The target is an RNA-binding protein from Chitinophagaceae.

Target sequence: MNIKVSNLNRLTTVQHLLNLFVPFGVVQSVKIVKKDITGRSQGTGYVKMDRFSGNSAINGLNYFRFMNFYIEVSEAPM

Starting antibody Fv, numbered sequentially along each chain: VH: QVQLVQSGAEVRKPGASVKVSCKASGDTFTDYDISWVRQAPGQGLEWMGSIYLAASNTAYAQKFQGRVTITADESTSTAYMELSSLRSEDTAIYYCARRPYDGHGADSWGKGTLVTVSS VL: DIQMTQSPSTLSASIGDRVTITCRASEGNPYHLAWYQQKPGKAPKLLIYKGNTLQSGAPSRFSGSGSGTDFTLTISSLQPDDFATYYCQQDYKSPETFGGGTKLEIK

The predicted pose of the binder on its target:
């Protein structure tokens, strides 16, 4: 399952996002979308997990306050 | 120490808008959240939304989405909450409150602004 | 939305009593919970955050405990200044929500 995470604080790193998801199960991959020449985050990340762990993470983390932002977590269309 | 000074009481008719200010003093106006919480007469506390000042990132309770706008002006150290399409049910005391960092509760509160909506 | 169910709604107690107030969240993952004290005509005052951390300047007779969905505010020996209304709040998911309040009255 591919999981989209939106409204991330621009200071959020791959390690921050990994640590956020690990309590829900095995994290297969994490990436943060970079859009400018400085490599700064554009507030979007993707997390890959098995379907059961991923559904648990979506339910637990959607609208969760993470680094002062209320993030949005959903199944990615892809 | 942070003091939050709110604007004075307001009276409005149904359908109007109101804008309440919250001026912070005694600290840097960039590294914390300002939340807006209201309390109708004899009722409990209701969160309306917040702004994270360092990024100007806002969140709103869905109940108020489309009617509430929360903003900040760094040059005056002032946060604002504007509520539109007022109804009699919007009669309440409106508080601003500060969380000093992520994971903390709101440790500073304004004294509240009474907004009365009557026909 | 996370519903915060607070009980009792009203509690009568005497000076020196040990008092407990409970708060139940409708979802199993409230990671942070705050407790506020409010006196008539005044803004709320933070007592406890993160479930069990006492706010600087709050009296040590106040304590918070609990996990999961069930949380408790305890006053170990009730003082005259403690007669007020108490609210729990979750602030880890949007919309942030408060309990309905517990009015603590002199017996």
């Amino acid at each position: 399952m591919n999981i989209k995470v939106s409204n991330l604080n621009r200071l959020t790193t791959v390690q921050h996002l990994l640590n956020l998801f690990v309590p829900f199960g095995v994290v297969q991959s994490v990436k943060i979308v970079k859009k400018d020449i400085t490599g700064r985050s554009q507030g979007t990340g993707y997390v890959k997990m098995d379907r059961f762990s991923g559904n648990s993470a979506i339910n637990g983390l959607n609208y969760f306050r993470f680094m002062n932002f209320y993030i949005e977590v959903s199944e990615a269309p892809m | 120490q942070v003091q939050l000074v709110q604007s004075g009481a307001e009276v409005r008719k149904p359908g109007a808008s109101v804008k309440v200010s919250c001026k912070a003093s005694g600290d840097t106006f960039t590294d914390y959240d300002i939340s807006w919480v209201r309390q109708a007469p004899g009722q409990g506390l209701e969160w309306m939304g917040s702004i994270y000042l360092a990024a100007s990132n806002t969140a709103y309770a869905q109940k108020f989405q489309g009617r509430v706008t929360i903003t900040a002006d760094e040059s005056t150290s002032t946060a604002y909450m504007e509520l539109s399409s007022l109804r009699s049910e919007d009669t309440a005391i409106y508080y601003c409150a500060r969380r000093p960092y992520d994971g903390h509760g709101a440790d500073s509160w304004g004294k509240g602004t009474l907004v009365t909506v009557s026909s | 939305d996370i519903q915060m169910t607070q009980s009792p709604s009203t509690l009568s107690a005497s000076i020196g009593d040990r008092v407990t107030i409970t708060c139940r969240a409708s979802e199993g993952n409230p990671y942070h919970l705050a407790w506020y004290q409010q006196k008539p005509g005044k803004a709320p005052k933070l007592l406890i955050y993160k479930g069990n951390t006492l706010q600087s300047g709050a009296p040590s007779r106040f304590s918070g405990s609990g996990s999961g969905t069930d949380f408790t505010l305890t006053i170990s020996s009730l003082q005259p200044d403690d007669f007020a209304t108490y609210y729990c709040q979750q602030d880890y998911k949007s919309p942030e929500t408060f309990g309905g309040g517990t009015k603590l009255e002199i017996k």

All structures and outcomes here are computational predictions, not measurements.

Problem: Light-chain Y31 makes no lasting contact, Y92 rests against target F64, and S94 against target Y70. Does light-chain Y31E+Y92F+S94R leave predicted binding unchanged?

Solution: No, predicted binding goes up, and this mutant becomes the template, the best design so far. R94 adds packing on target Y63 and a salt bridge to target E72, plausibly the source of the gain, though no mutation is isolated. F92 preserves the old contacts, and E31 makes no steady ones.

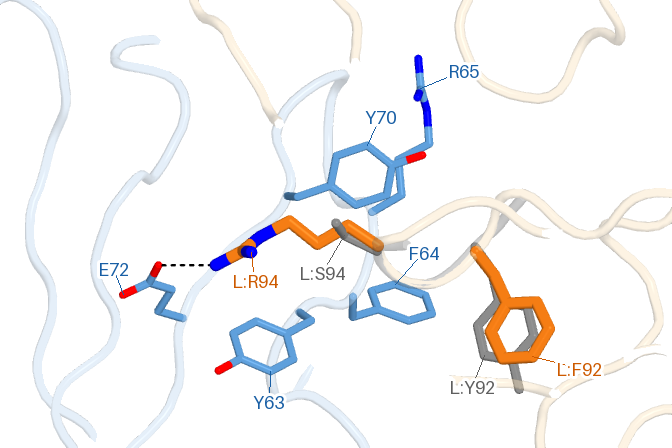
Light-chain Y92F+S94R beside target Y63, F64, R65, Y70 and E72, with old side chains gray, new ones orange and target residues blue. Each close-up shows one of several predicted models, with close polar atoms joined by dashes; some don't hold up in repeat predictions, and the text doesn't count them.

Problem: Heavy-chain Y52 lies against target N68 and F69. Light-chain K93 touches target Y63 and hydrogen-bonds to the target's N59 backbone. Is my colleague right that heavy-chain Y52W + light-chain K93Y is predicted to bind more poorly than the template?

Solution: Yes, far more poorly, with no reliable pose. Both side chains grow bulkier, so crowding is possible, but either could be responsible.

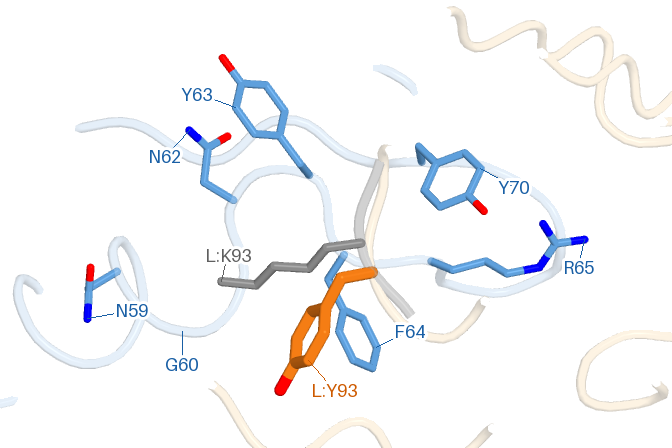
Light-chain K93Y, overlaid on the template's pose near target N59, Y63 and F64.

Problem: Heavy-chain D102 forms a salt bridge with target R65 and hydrogen-bonds to the target backbone at M67 and N68. Light-chain D91 grazes target R65 and Y70. Does heavy-chain D102E + light-chain D91Y compromise predicted recognition?

Solution: Yes, severely, and the antibody cannot be placed with confidence. Lengthening one acid and replacing another with a ring may disrupt the negatively charged surroundings of target R65.

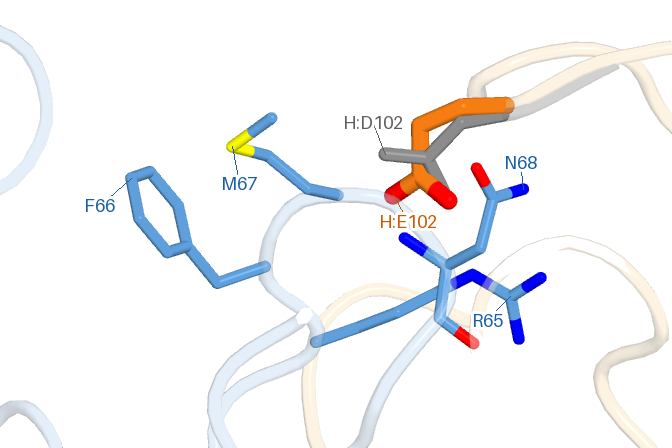
Heavy-chain D102E, overlaid on the template's pose near target R65, M67 and N68.

Problem: Light-chain D91 brushes target R65 and Y70, F92 contacts target F64, and R94 engages target Y63, Y70 and E72. Does light-chain D91L+F92I+R94Y leave modelled binding unchanged?

Solution: No, modelled binding falls sharply, and no convincing complex emerges. Tyrosine cannot supply the salt bridge to target E72, and leucine removes a charge near target R65. Both losses may contribute.

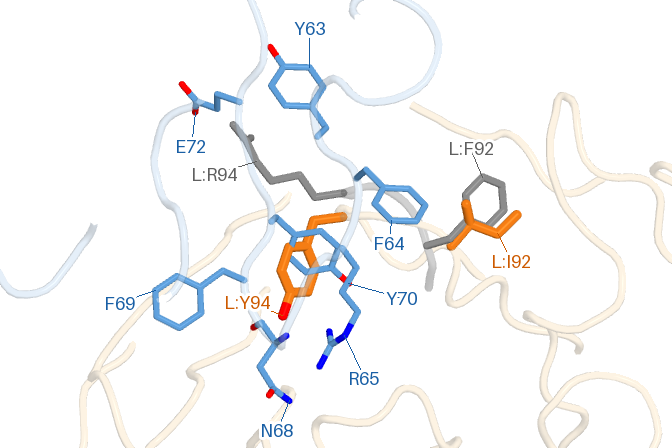
Light-chain R94Y+F92I, overlaid on the template's pose near target Y63, F64, Y70 and E72.

Problem: Heavy-chain Y52 contacts target N68 and F69, while heavy-chain Y101 just reaches target N68. My colleague expects heavy-chain Y52T+Y101F to bind more poorly. Do the predictions agree?

Solution: No, predicted binding is comparable, and the template stays. T52 still touches target F69, although F101 has no lasting contact and heavy-chain D102 loses its hydrogen bond to target M67. Position 52 apparently does not require a ring.

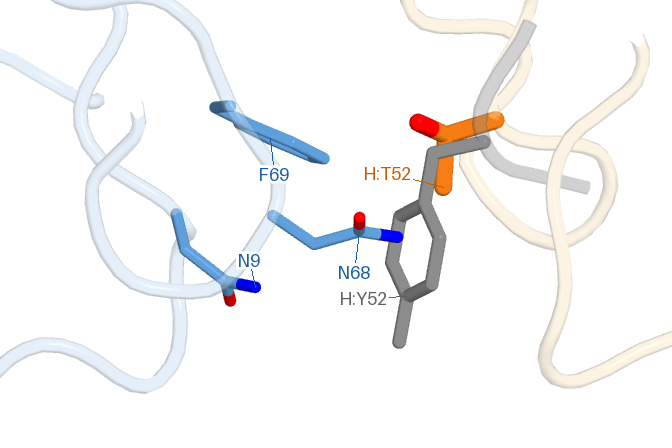
Heavy-chain Y52T beside target N9, N68 and F69.

Problem: Heavy-chain N57 hydrogen-bonds to target N7 and touches target F69. Heavy-chain A59 sits against target Y70, and light-chain F92 against target F64. Does heavy-chain N57G+A59I + light-chain F92I compromise computed recognition?

Solution: Yes, greatly, leaving no trustworthy pose. Glycine forfeits the side-chain hydrogen bond, and isoleucine may be too large at 59. F92I also recurs from an earlier large loss, so the cause is unresolved.

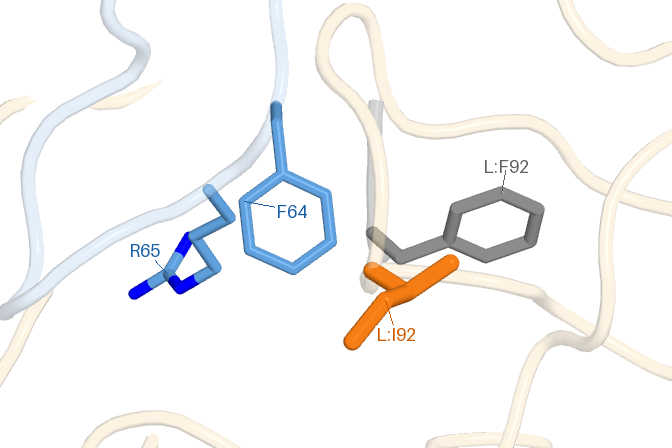
Light-chain F92I, overlaid on the template's pose near target F64 and R65.

Problem: Heavy-chain D33 forms a salt bridge with target R65, and heavy-chain Y52 rests on target N68 and F69. Does heavy-chain D33L+Y52H leave predicted binding unchanged?

Solution: No, predicted binding goes down. L33 touches target N68 but cannot pair with the arginine, while H52 retains only target F69. Since T52 was tolerated with that same contact, the missing salt bridge is the likelier cause.

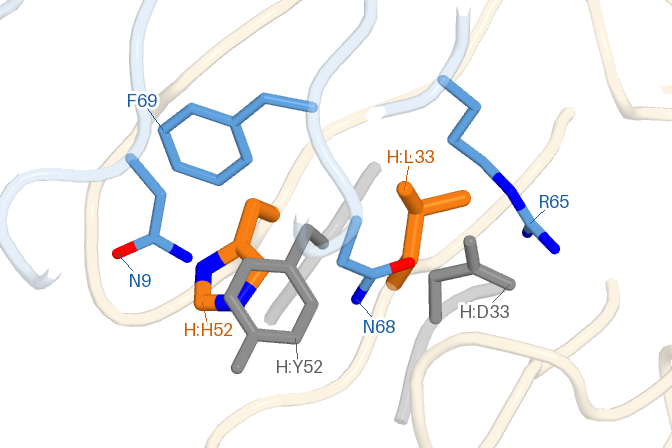
Heavy-chain Y52H+D33L beside target R65, N68 and F69.

Problem: Light-chain H32 has no steady contact. Light-chain F92 leans on target F64 and shares a backbone hydrogen bond with target R65. Is it true, as my colleague thinks, that light-chain H32S+F92T is predicted to bind more poorly?

Solution: No, it is predicted to bind more strongly and becomes the template. T92 keeps the same contacts, S32 stays clear of the target, and heavy-chain D102 gains a hydrogen bond to target N68. Smaller side chains may let the loops settle, but the contacts do not clearly explain the gain.

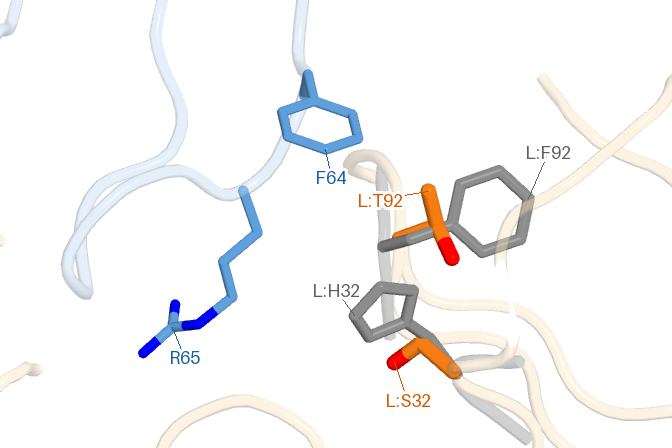
Light-chain F92T+H32S with target F64 and R65.

Problem: Heavy-chain Y52 still contacts target N68 and F69. Light-chain K93 touches target Y63 and bonds to the target backbone at N59 and G60. On this template, does heavy-chain Y52W + light-chain K93Y compromise predicted recognition?

Solution: Yes, severely, again without a dependable pose. The smaller residues at light-chain 32 and 92 evidently do not rescue this pair.

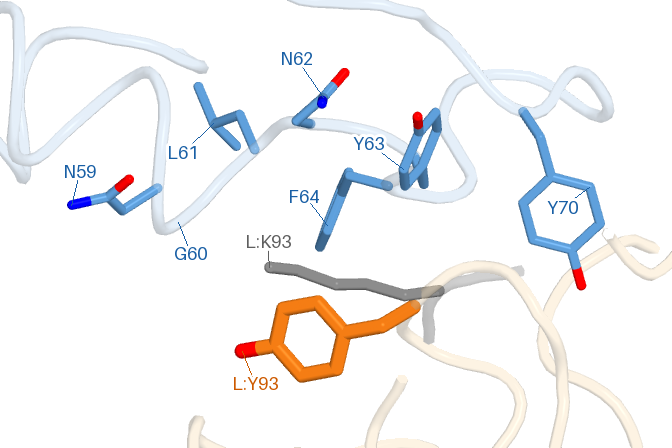
Light-chain K93Y, overlaid on the template's pose near target N59, G60, Y63 and F64.

Problem: Heavy-chain Y52 touches target N68 and F69, and heavy-chain D102 bonds to target R65, M67 and N68. Does heavy-chain Y52I+D102E leave computed binding unchanged?

Solution: Yes, essentially, so the template stays. I52 preserves the packing. E102 keeps a hydrogen bond to the target's N68 backbone but loses the salt bridge to target R65, while light-chain D91 gains one, perhaps compensating. This casts suspicion on light-chain D91Y in the earlier mutant carrying D102E.

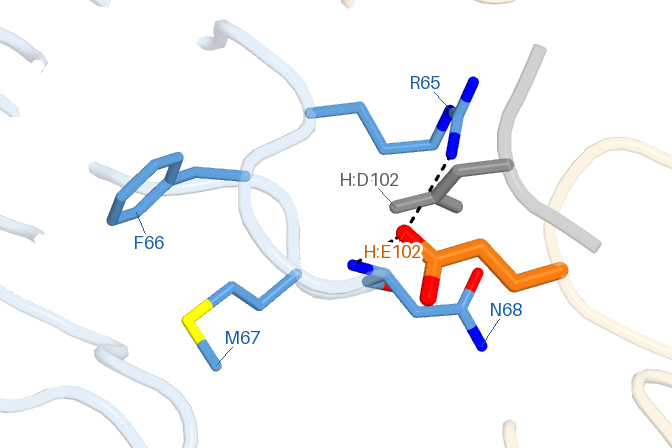
Heavy-chain D102E beside target R65, M67 and N68.

Problem: Heavy-chain R99 lies against target R65 despite their like charges. Light-chain R94 contacts target Y63, Y70 and E72. My colleague thinks heavy-chain R99K + light-chain R94S is predicted to bind more poorly. What is your opinion?

Solution: Your colleague is right about the prediction. K99 has no steady contact, and S94 keeps its backbone hydrogen bond but gives up the packing on target Y63 and the salt bridge to target E72. This supports a role for R94, although R99K may share the blame.

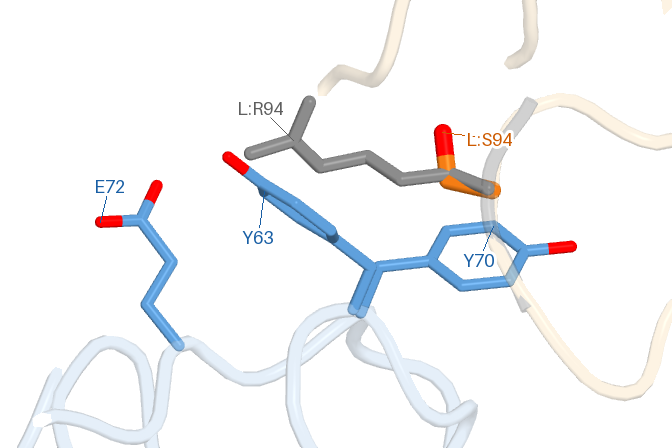
Light-chain R94S beside target Y63, Y70 and E72.

Problem: Heavy-chain S50 skims target R65 and Y70, heavy-chain N57 contacts target N7 and F69, and light-chain R94 pairs with target E72. Does heavy-chain S50E+N57I + light-chain R94Y compromise modelled recognition?

Solution: Yes, greatly, and no credible pose is found. The mutations remove the partners of target N7 and E72, and glutamate may crowd the space at 50. Their effects cannot be separated.

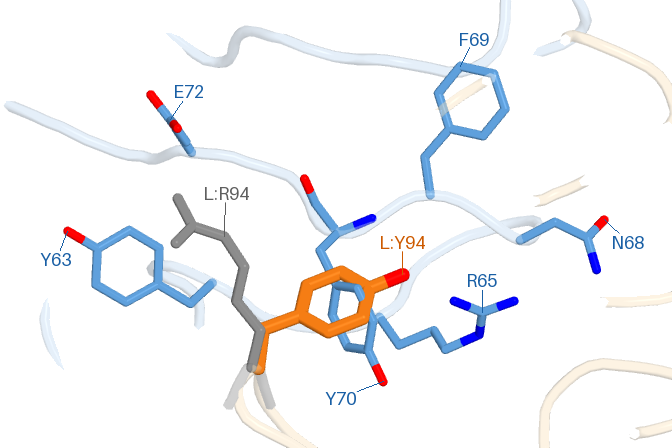
Light-chain R94Y, overlaid on the template's pose near target Y63, Y70 and E72.

Problem: Heavy-chain D33 pairs with target R65, light-chain T92 touches target F64, and light-chain K93 contacts target N59, G60 and Y63. Does heavy-chain D33Y + light-chain T92M+K93H leave predicted binding unchanged?

Solution: No, predicted binding drops. Y33 contacts target R65 and N68 without a salt bridge, while heavy-chain D102 loses its hydrogen bonds to target N68. M92 keeps the old contacts, and H93 reaches target G60 and F64. Light-chain D91 gains bonds to target R65, but these seemingly cannot offset the losses.

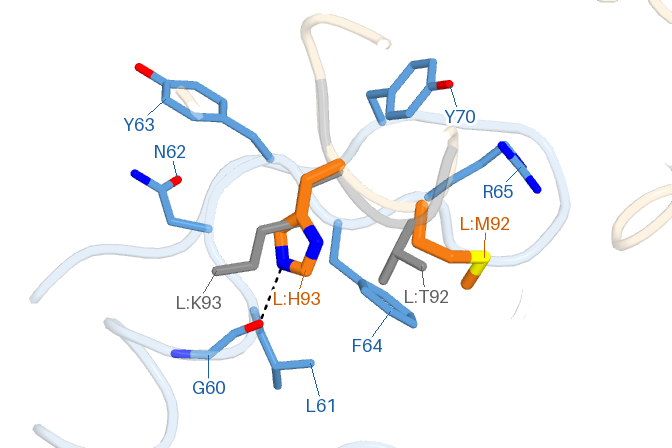
Light-chain K93H+T92M beside target G60, Y63, F64 and R65.

Problem: Light-chain N52 makes no lasting contact, and light-chain T92 contacts target F64 and the target's R65 backbone. Is my colleague right to predict poorer binding for light-chain N52S+T92Y?

Solution: No, predicted binding is comparable, and the template is kept. S52 stays clear and Y92 reproduces the contacts of threonine. Position 92 probably accepts varied side chains because its hydrogen bond uses the backbone.

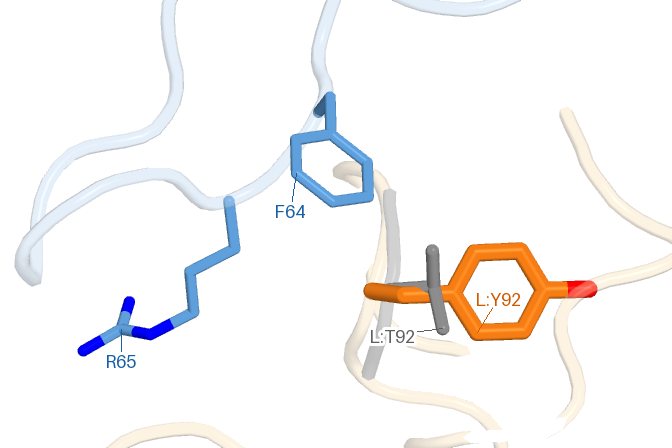
Light-chain T92Y beside target F64 and R65.

Problem: Light-chain E31 has no steady contact. Light-chain K93 touches target Y63 and bonds to the target backbone at N59 and G60. Does light-chain E31Y+K93Y compromise predicted recognition?

Solution: No, predicted recognition improves, making this mutant the template. The restored Y31 now reaches target F64, and Y93 lies against target Y63 and F64. Aromatic packing apparently outweighs the lost lysine hydrogen bonds and the lost contact between heavy-chain W47 and target Y70. K93Y is therefore tolerable, at least alongside Y31.

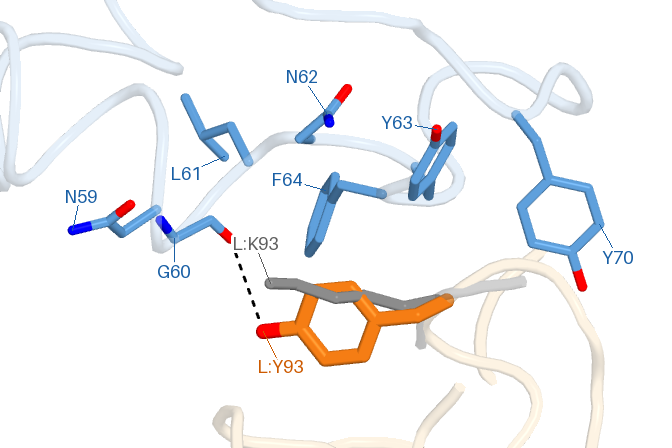
Light-chain K93Y beside target N59, G60, Y63 and F64.

Problem: Heavy-chain R99 touches target R65, heavy-chain D102 bonds to target R65, M67 and N68, and light-chain R94 pairs with target E72. Does heavy-chain R99A+D102G + light-chain R94H leave computed binding unchanged?

Solution: No, computed binding plunges, with no reliable placement. Alanine removes the like charge near target R65, but stripping away the D102 and R94 side chains probably costs far more.

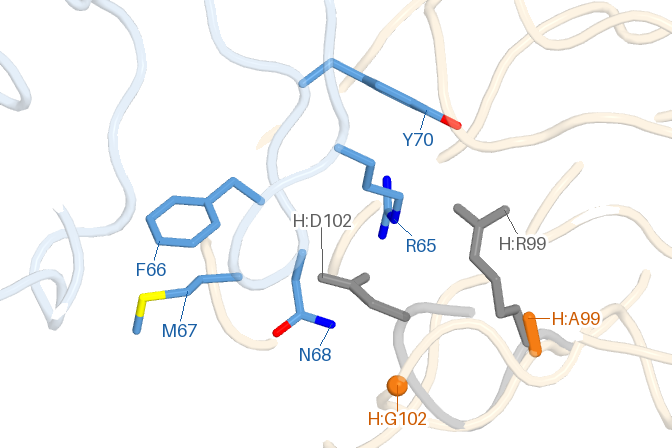
Heavy-chain D102G+R99A, overlaid on the template's pose near target R65, M67 and N68.

Problem: Heavy-chain Y52 contacts target F69 and now hydrogen-bonds to target N68, while heavy-chain G105 makes no steady contact. Is heavy-chain Y52W+G105A predicted to bind more poorly, as my colleague thinks?

Solution: Yes, far more poorly. W52 only grazes target N68, and A105 stays clear. Heavy-chain D33 loses its salt bridge to target R65 and heavy-chain N57 its hydrogen bond to target N7, though light-chain D91 gains bonds to target R65. Every mutant carrying Y52W fares much worse, suggesting that tryptophan is too bulky here.

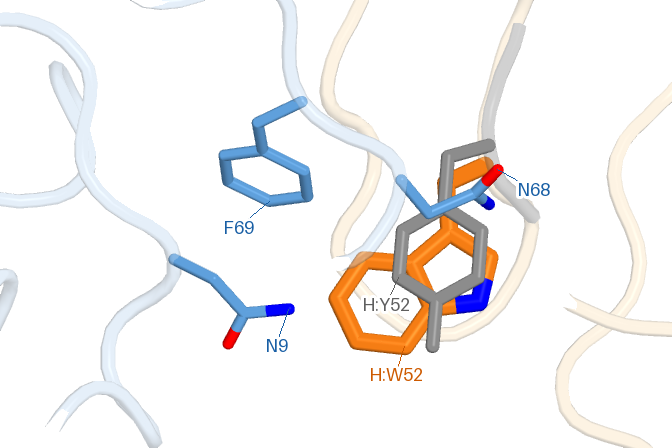
Heavy-chain Y52W beside target N9, N68 and F69.

The best design is the template left by light-chain E31Y+K93Y, predicted to bind far better than the start. Its net mutations are light-chain H32S+Y92T+K93Y+S94R.

Final sequence: VH: QVQLVQSGAEVRKPGASVKVSCKASGDTFTDYDISWVRQAPGQGLEWMGSIYLAASNTAYAQKFQGRVTITADESTSTAYMELSSLRSEDTAIYYCARRPYDGHGADSWGKGTLVTVSS VL: DIQMTQSPSTLSASIGDRVTITCRASEGNPYSLAWYQQKPGKAPKLLIYKGNTLQSGAPSRFSGSGSGTDFTLTISSLQPDDFATYYCQQDTYRPETFGGGTKLEIK

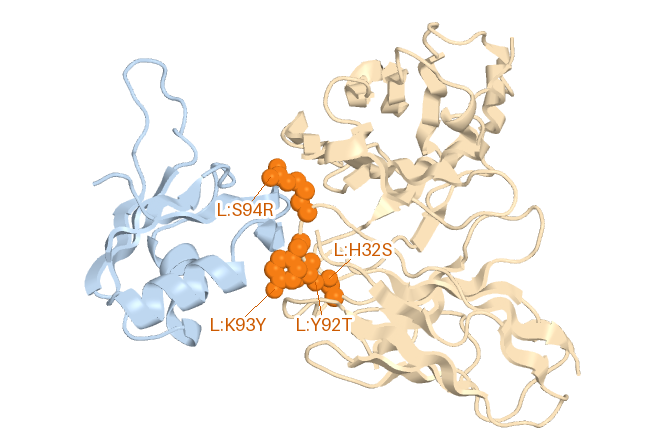
The final complex, with the target pale blue, the antibody pale orange and side chains that differ from the start as orange spheres.

For this target, the predictions favor aromatic side chains at light-chain 31 and 93 against target Y63 and F64, and arginine at light-chain 94 to reach target E72. Light-chain 92 supplies a backbone hydrogen bond and accepts threonine or an aromatic ring. Target R65 is best met by acids, particularly heavy-chain D33 and D102, with light-chain D91 nearby. Heavy-chain N57 provides a polar partner for target N7, and tyrosine, isoleucine or threonine at heavy-chain 52 covers target F69. The predictions discourage tryptophan at heavy-chain 52, removing the acids around target R65, and replacing light-chain R94 or heavy-chain N57. Isoleucine at light-chain 92 is also suspect, though all these warnings rest on combined mutations.